# Designing a minibinder for YbeY

The target is the bacterial endoribonuclease YbeY.

Target sequence: MKAGEPGLALAVQYAVAEPRLPRWRLRRWAGYALAGAAADGLIDFQAAELNVRLVGQAEGRRLNADFRGRDYATNVLTFEYGVDPLGTARGDIVICAPVLAREAREQKKSFVDHATHLTIHGVLHALGYDHIKVREAKRMEALETRILARMGIADPYLLAD

Starting minibinder sequence: MPSRKPIEEMTMEEKLDLLEERVENSGKISPEERAVARRAIKKVKEAREDGDPEEAIEKVKSLVFYLEFRDPELAREIERIFFGR

Co-folded model of the target and the binder:
Amino acid sequence: MKAGEPGLALAVQYAVAEPRLPRWRLRRWAGYALAGAAADGLIDFQAAELNVRLVGQAEGRRLNADFRGRDYATNVLTFEYGVDPLGTARGDIVICAPVLAREAREQKKSFVDHATHLTIHGVLHALGYDHIKVREAKRMEALETRILARMGIADPYLLAD
Amino acid sequence: MPSRKPIEEMTMEEKLDLLEERVENSGKISPEERAVARRAIKKVKEAREDGDPEEAIEKVKSLVFYLEFRDPELAREIERIFFGR
Repeated sequence: MKAGEPGLALAVQYAVAEPRLPRWRLRRWAGYALAGAAADGLIDFQAAELNVRLVGQAEGRRLNADFRGRDYATNVLTFEYGVDPLGTARGDIVICAPVLAREAREQKKSFVDHATHLTIHGVLHALGYDHIKVREAKRMEALETRILARMGIADPYLLAD
Repeated sequence: MPSRKPIEEMTMEEKLDLLEERVENSGKISPEERAVARRAIKKVKEAREDGDPEEAIEKVKSLVFYLEFRDPELAREIERIFFGR
């Protein structure tokens, strides 16, 4: 890791098995997201401590109901905890593996490409990016697209012809 | 003050004061975890001042999730204070 790149402490919890998402892959994707966010400069941070939890349909549904008020499993839930005075951002990212697999099939994407995008999306939310307002959404989506392009992954926000 | 007034009668400011007190007095979290919880409370206050009550609620829920595996009794208490459970 070169001087000036953000530090990363990543923990991964597997409540379900997902061999396509080993720890090294999630760590790599989070690293790309942190580098992109540091270059973008919106969030002032030096390091991130992130937890990723991979869950199945039942736990994903329960968490989405409990924490977002929606009684269905969603693809990714994020929880941002802010940046401390030493510059460490903290967040938790919940990924519902069966939902990602279903979405990838429906959208005719590879599972790995779809999971890359949603992991980066979750990391950016954990850092404090928001996409509720139109201007913030456009900034976050543009950053996601730039990060994915560095990894050779197509723009996920293009409309299907 | 928190021990006498029912939660149902507290203002949002009183609930936030109670939450800060409980975070400061938790014996189950490290000083760094306590600092994370303090910053989360600050973000709840900021969302309220920005006139965004839905964002404030989401920030409280994020704090509940953070504490669920660190101080689950406190997580339950926050749910009681803010969501009636």

All structures here are computed, not measured, as is every judgment of whether a change raises, lowers or preserves binding.

## Step 1: K43H

What happens when histidine replaces K43 in the binder's second helix?

Prediction: Binding is essentially unchanged. The lysine only grazes the target's E80 and G82, and the histidine finds no lasting partner, so the lysine probably contributes little. The starting sequence remains the best design so far.

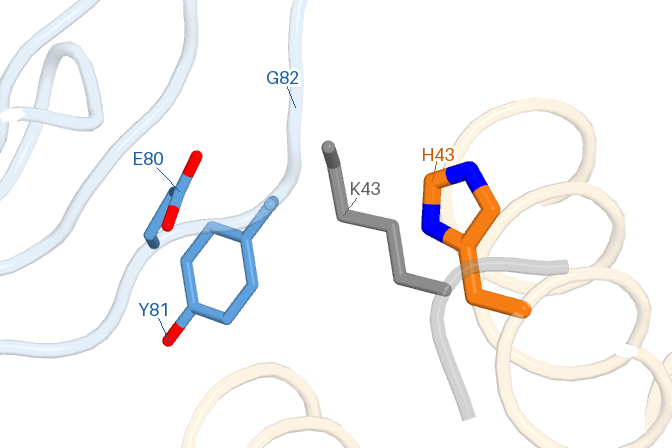
The binder's K43H swap near E80, Y81 and G82, with the old side chain in gray, the new one in orange and target residues in blue. Only one of the repeated predictions is pictured each time, with dashes for its possible hydrogen bonds; the text counts only contacts that most of the models share.

## Step 2: R70E

How does the binder respond to R70E, a charge reversal in its third helix?

Prediction: It binds more weakly in silico, and the swap is dropped. The arginine lightly brushes the target's N51 and D92. A glutamate could repel D92, but the variant cannot be placed reliably on the target, so that explanation is tentative.

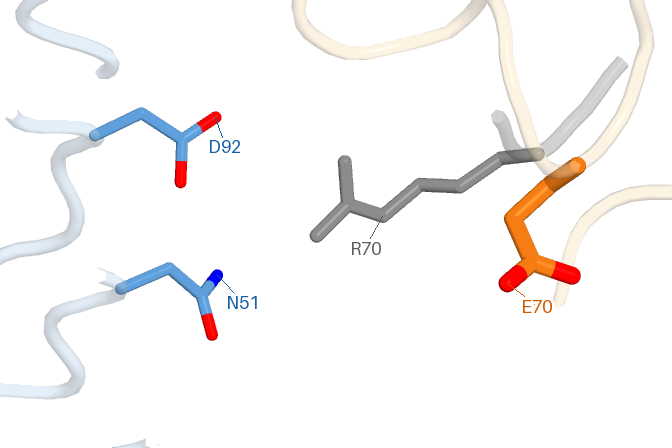
R70E overlaid on the earlier design's pose, beside the target's N51 and D92.

## Step 3: K43E, E55D and E58V

What follows from combining K43E in the binder's second helix with E55D and E58V in its third?

Prediction: The trio underperforms in silico and is discarded. Beforehand, E58 forms a salt bridge with the target's R68, K43 skims the target's E80 and G82, and E55 has no regular partner. Valine cannot form that bridge, and E43 might repel E80. With no dependable model of the new complex, however, no single swap can be blamed.

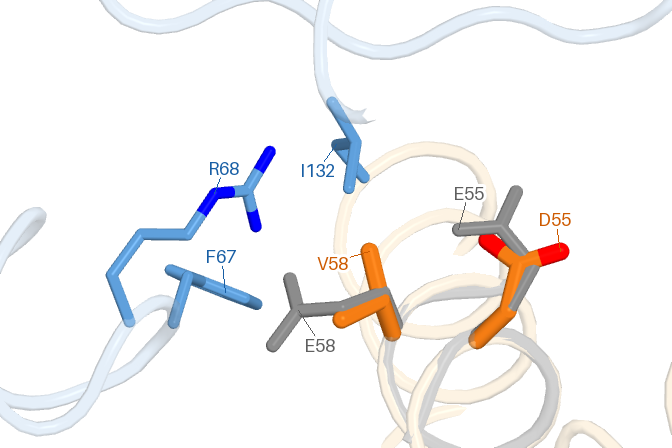
E58V and E55D overlaid on the earlier design's pose, with the target's F67, R68 and I132.

## Step 4: S62N

Does it matter if S62, in the binder's third helix, becomes asparagine?

Prediction: S62N is predicted to strengthen binding. The serine simply rests against the target's F79. Asparagine keeps that contact, reaches the target's Y81, and hydrogen-bonds to its R68 and the backbone of its E80. The longer side chain, whose amide can both donate and accept hydrogen bonds, seems well matched to the edge of this target strand. This variant becomes the best design so far.

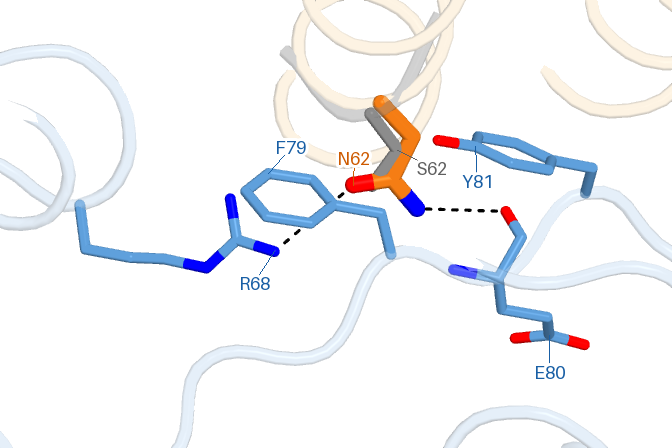
S62N with the target's R68, F79, E80 and Y81.

## Step 5: R39F, A40I and E68L

What is the effect of three hydrophobic swaps, R39F and A40I in the binder's second helix and E68L in its third?

Prediction: The variant is predicted to bind far more tightly. Where R39 lay against the target's D84, near the like charge of its R90, F39 spreads across G82, V83, D84 and P85. I40 reaches the target's Y81, which alanine did not, and L68 settles against the target's F67, which glutamate hardly met.

Elsewhere, the binder's F65 adds packing with the target's L63 and V94, and its F69 meets the target's R53. The binder also gives up V36's contact with Y81, K59's salt bridge to E80 and N62's hydrogen bond to R68. Burying more nonpolar surface plausibly outweighs these losses, though this step cannot divide the credit. All three swaps join the best design so far.

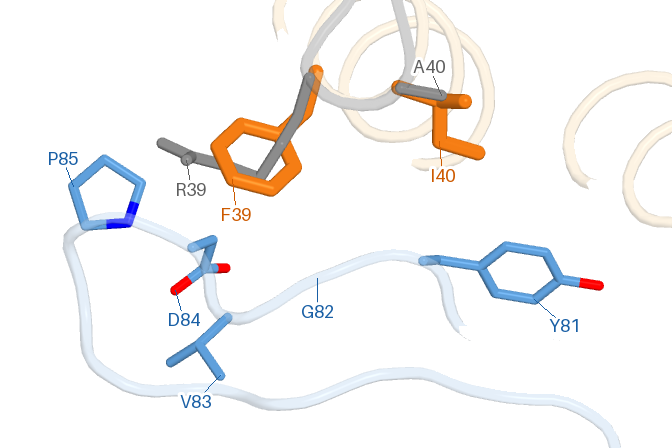
R39F and A40I along the target's Y81, G82, V83, D84 and P85.

## Step 6: F69Y

What does adding a hydroxyl do to F69, in the binder's third helix?

Prediction: F69Y is predicted to improve binding. The ring still lies against the target's R53, and the hydroxyl now hydrogen-bonds to the target's E59. The binder's R70 also gains a salt bridge with the target's D92. Tyrosine probably helps by adding a polar link without sacrificing aromatic packing, and it is carried forward in the best design so far.

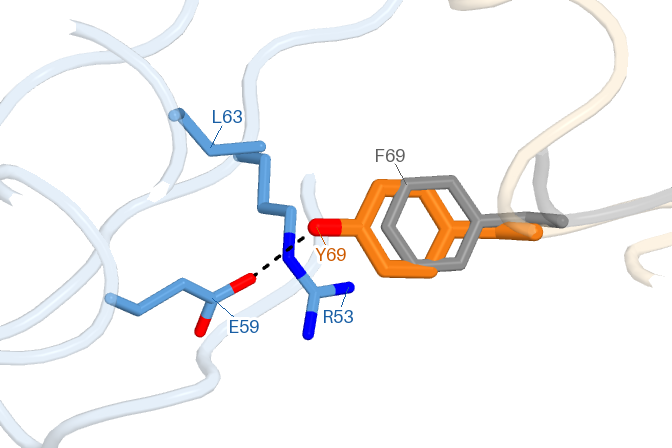
F69Y beside the target's R53, E59 and L63.

## Step 7: E32R

How does the charge reversal E32R, in the binder's second helix, affect binding?

Prediction: The variant performs about as well as the best design so far and is not adopted. The glutamate has no consistent contact, whereas arginine forms a salt bridge with the target's E49. Such pairs compete with water at the rim of an interface, which may be why this one adds so little.

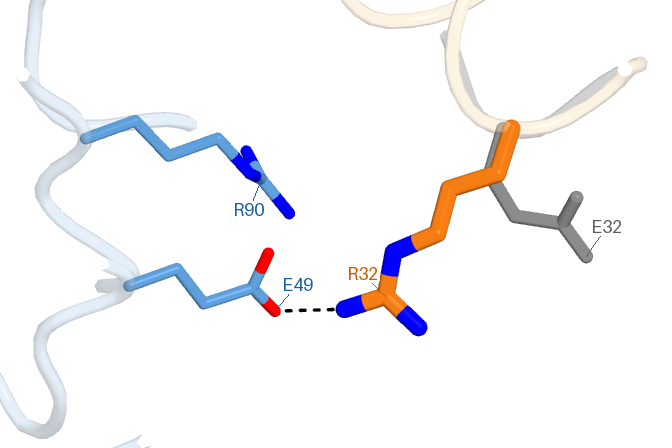
E32R near the target's E49 and R90.

## Step 8: V64L

What happens when V64, in the binder's third helix, grows to leucine?

Prediction: Binding holds steady in silico. Both side chains lean on the target's F67, and the extra carbon reaches no new partner. Either aliphatic residue appears adequate, and valine stays.

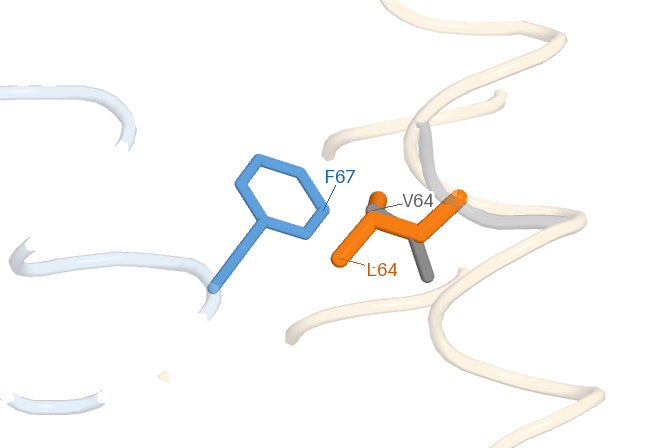
V64L next to the target's F67.

## Step 9: E58R

What comes of turning E58, in the binder's third helix, into arginine?

Prediction: There is no appreciable change in binding. Glutamate pairs with the target's R68, while arginine pairs with the target's E80 instead. With both charges within reach on the target, this position appears to trade one salt bridge for another. E58 is retained.

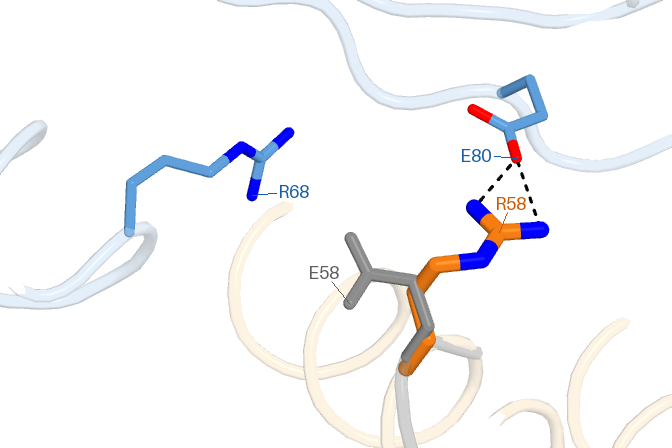
E58R with the target's R68 and E80.

## Step 10: P53A

Does P53A, near the start of the binder's third helix, make a difference?

Prediction: Binding is predicted to stay much the same. Neither proline nor alanine keeps up any contact with the target, and the added backbone freedom seems not to affect the interface. The proline remains.

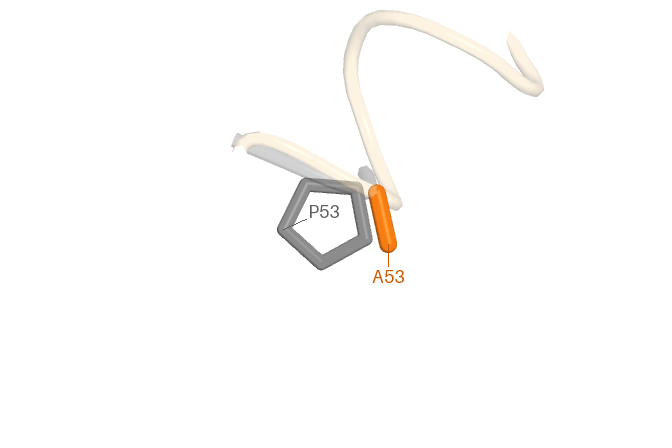
P53A, with no target residue close enough to be drawn.

## Step 11: I29L

How does the binder fare with I29L, in the loop before its second helix?

Prediction: It matches the best design so far in silico. The swap moves the branch point of a hydrophobic side chain that does not engage the target in either form. Isoleucine is left in place.

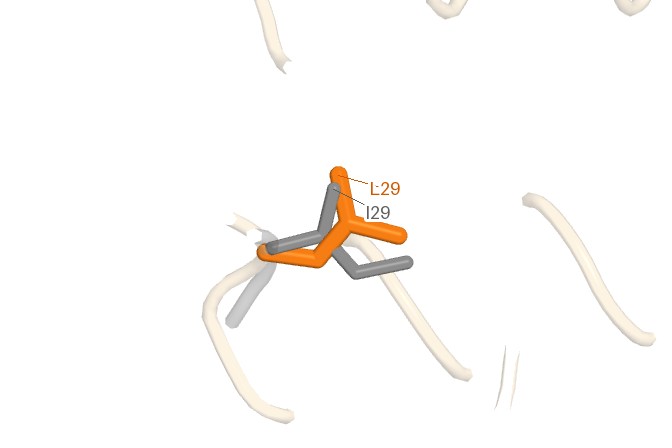
I29L, with no target residue near enough to show.

## Step 12: V36S

What if serine takes the place of V36 in the binder's second helix?

Prediction: V36S is predicted to impair binding. Valine nestles against the target's R90, whereas the smaller, polar serine makes only glancing contact. Arginine has a hydrocarbon stem as well as a charged tip, and valine probably covers it better. V36 is kept.

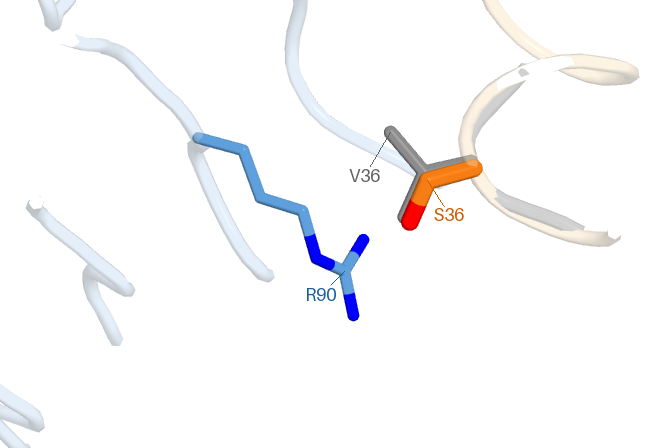
V36S beside the target's R90.

## Step 13: E58Q

What happens when E58Q removes a charge from the binder's third helix?

Prediction: Binding is predicted to be about the same. The salt bridge with the target's R68 fades to a faint contact. Since glutamate, arginine and glutamine all perform alike, a salt bridge here seems dispensable. The best design so far keeps E58.

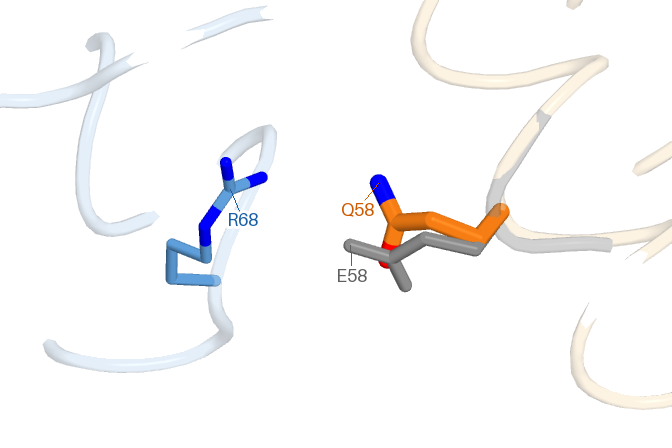
E58Q near the target's R68.

## Step 14: N62Q, L68E and Y69M

How do N62Q, L68E and Y69M, all in the binder's third helix, act together?

Prediction: They are predicted to weaken binding greatly, and none is kept. Q62 retains the hydrogen bond to the target's E80 backbone and the contact with Y81, but loses F79. E68 still meets the target's F67, adding contact with its L63 and a salt bridge to its R62. M69 lies against the target's R53, L63 and D92 and makes a backbone hydrogen bond to Q13, but the bond to E59 is gone. The binder's F65 also loses touch with the target's L63.

The new contacts evidently do not compensate. Placing a charge against hydrophobic residues and removing the tyrosine are plausible costs, but their effects cannot be separated from that of N62Q.

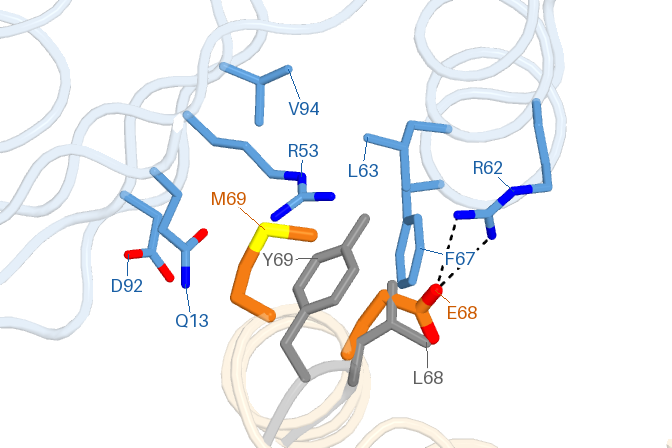
Y69M and L68E among the target's Q13, R53, R62, L63, F67, D92 and V94.

## Step 15: F39A

What is the result of trimming F39, in the binder's second helix, to alanine?

Prediction: The variant is predicted to bind much more weakly. Phenylalanine covers the target from G82 through P85, and alanine sustains none of those contacts. Because this swap is made alone, it points to the ring as a major anchor, probably through the broad, flat surface it buries. F39 stays.

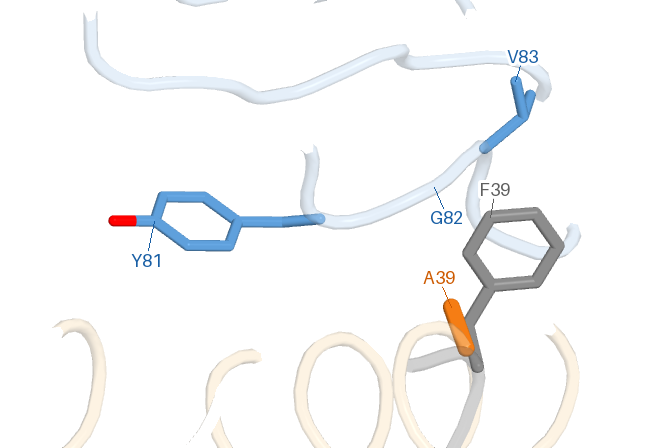
F39A with the earlier binder overlaid on the new pose, near the target's Y81, G82 and V83.

## Step 16: R70S

How does shortening R70 to serine, in the binder's third helix, play out?

Prediction: The swap is roughly neutral in silico and is not carried forward. The salt bridge with the target's D92 disappears, while the binder's Y69 gains a hydrogen bond to the target's R53, perhaps compensating. Together with step 2, on an earlier design, this suggests that the position can do without a positive charge but is poorly suited to a negative one.

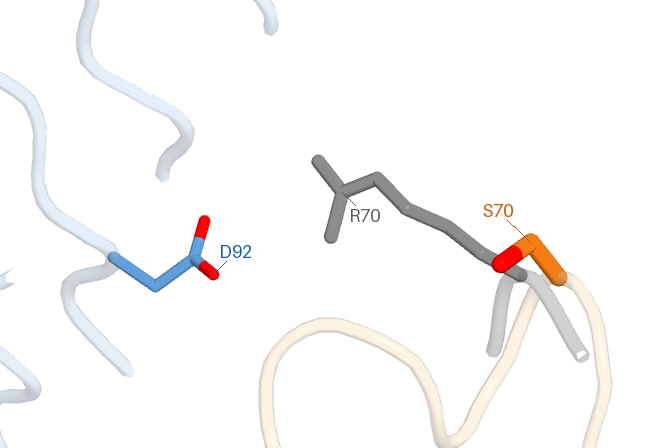
R70S beside the target's D92.

## Step 17: F39Y, L68F and Y69L

What happens with F39Y in the binder's second helix plus L68F and Y69L in its third?

Prediction: The combination underperforms by a wide margin in silico. Y39 still lies along the target's V83, D84 and P85 and gains a hydrogen bond to the V83 backbone, but loses G82. F68 gives up the target's F67 and only brushes L63. L69 rests on the target's D92, without the tyrosine's links to R53 and E59. Any of these losses could contribute, so the best design so far stands without one swap being singled out.

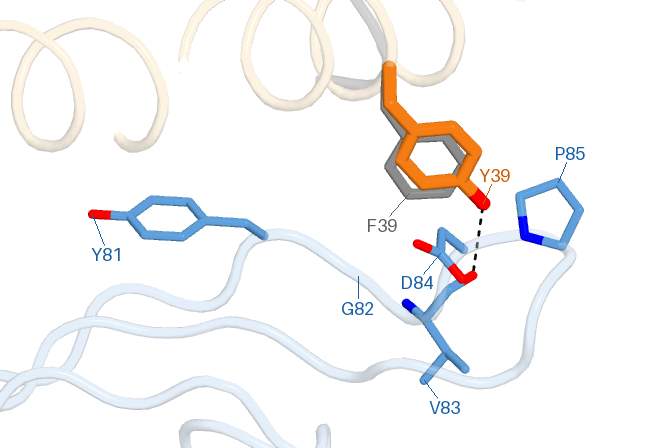
F39Y along the target's Y81, G82, V83, D84 and P85.

## The final design

The overall best is the design from step 6, carrying R39F, A40I, S62N, E68L and F69Y. It is predicted to bind far more tightly than the starting binder, and its interface is modelled with confidence.

Final sequence: MPSRKPIEEMTMEEKLDLLEERVENSGKISPEERAVARFIIKKVKEAREDGDPEEAIEKVKNLVFYLLYRDPELAREIERIFFGR

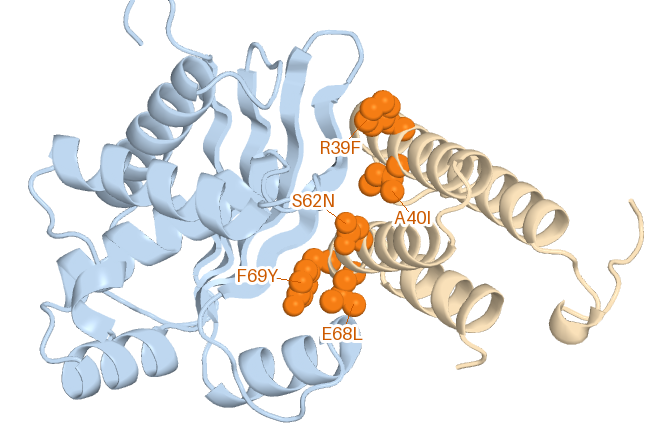
The whole final complex, with the target in pale blue, the binder in pale orange and side chains that differ from the start as orange spheres.

## What YbeY wants from a binder

In the binder's second helix, the predictions favor phenylalanine at 39 to cover the target's G82 through P85, and valine at 36 against R90. I40 adds contact with the target's Y81, though it is never tested alone.

In the third helix, they favor asparagine at 62 to hydrogen-bond with the target's E80 backbone, and tyrosine at 69 to lie against R53 and bond to E59. Around these, the binder's V64, F65 and L68 meet the target's F67, F65 also reaches L63, F79, D92 and V94, and Y66 rests on Y81. Position 64 accepts valine or leucine, while support for leucine at 68 comes only from combined swaps.

The predictions argue against alanine at 39, serine at 36 and glutamate at 70, and against the tested combinations that replace both L68 and Y69. Adding, exchanging or removing a salt bridge at binder positions 32, 58 or 70 makes little computed difference in itself. Overall, the predictions favor snug nonpolar packing supported by well-placed hydrogen bonds.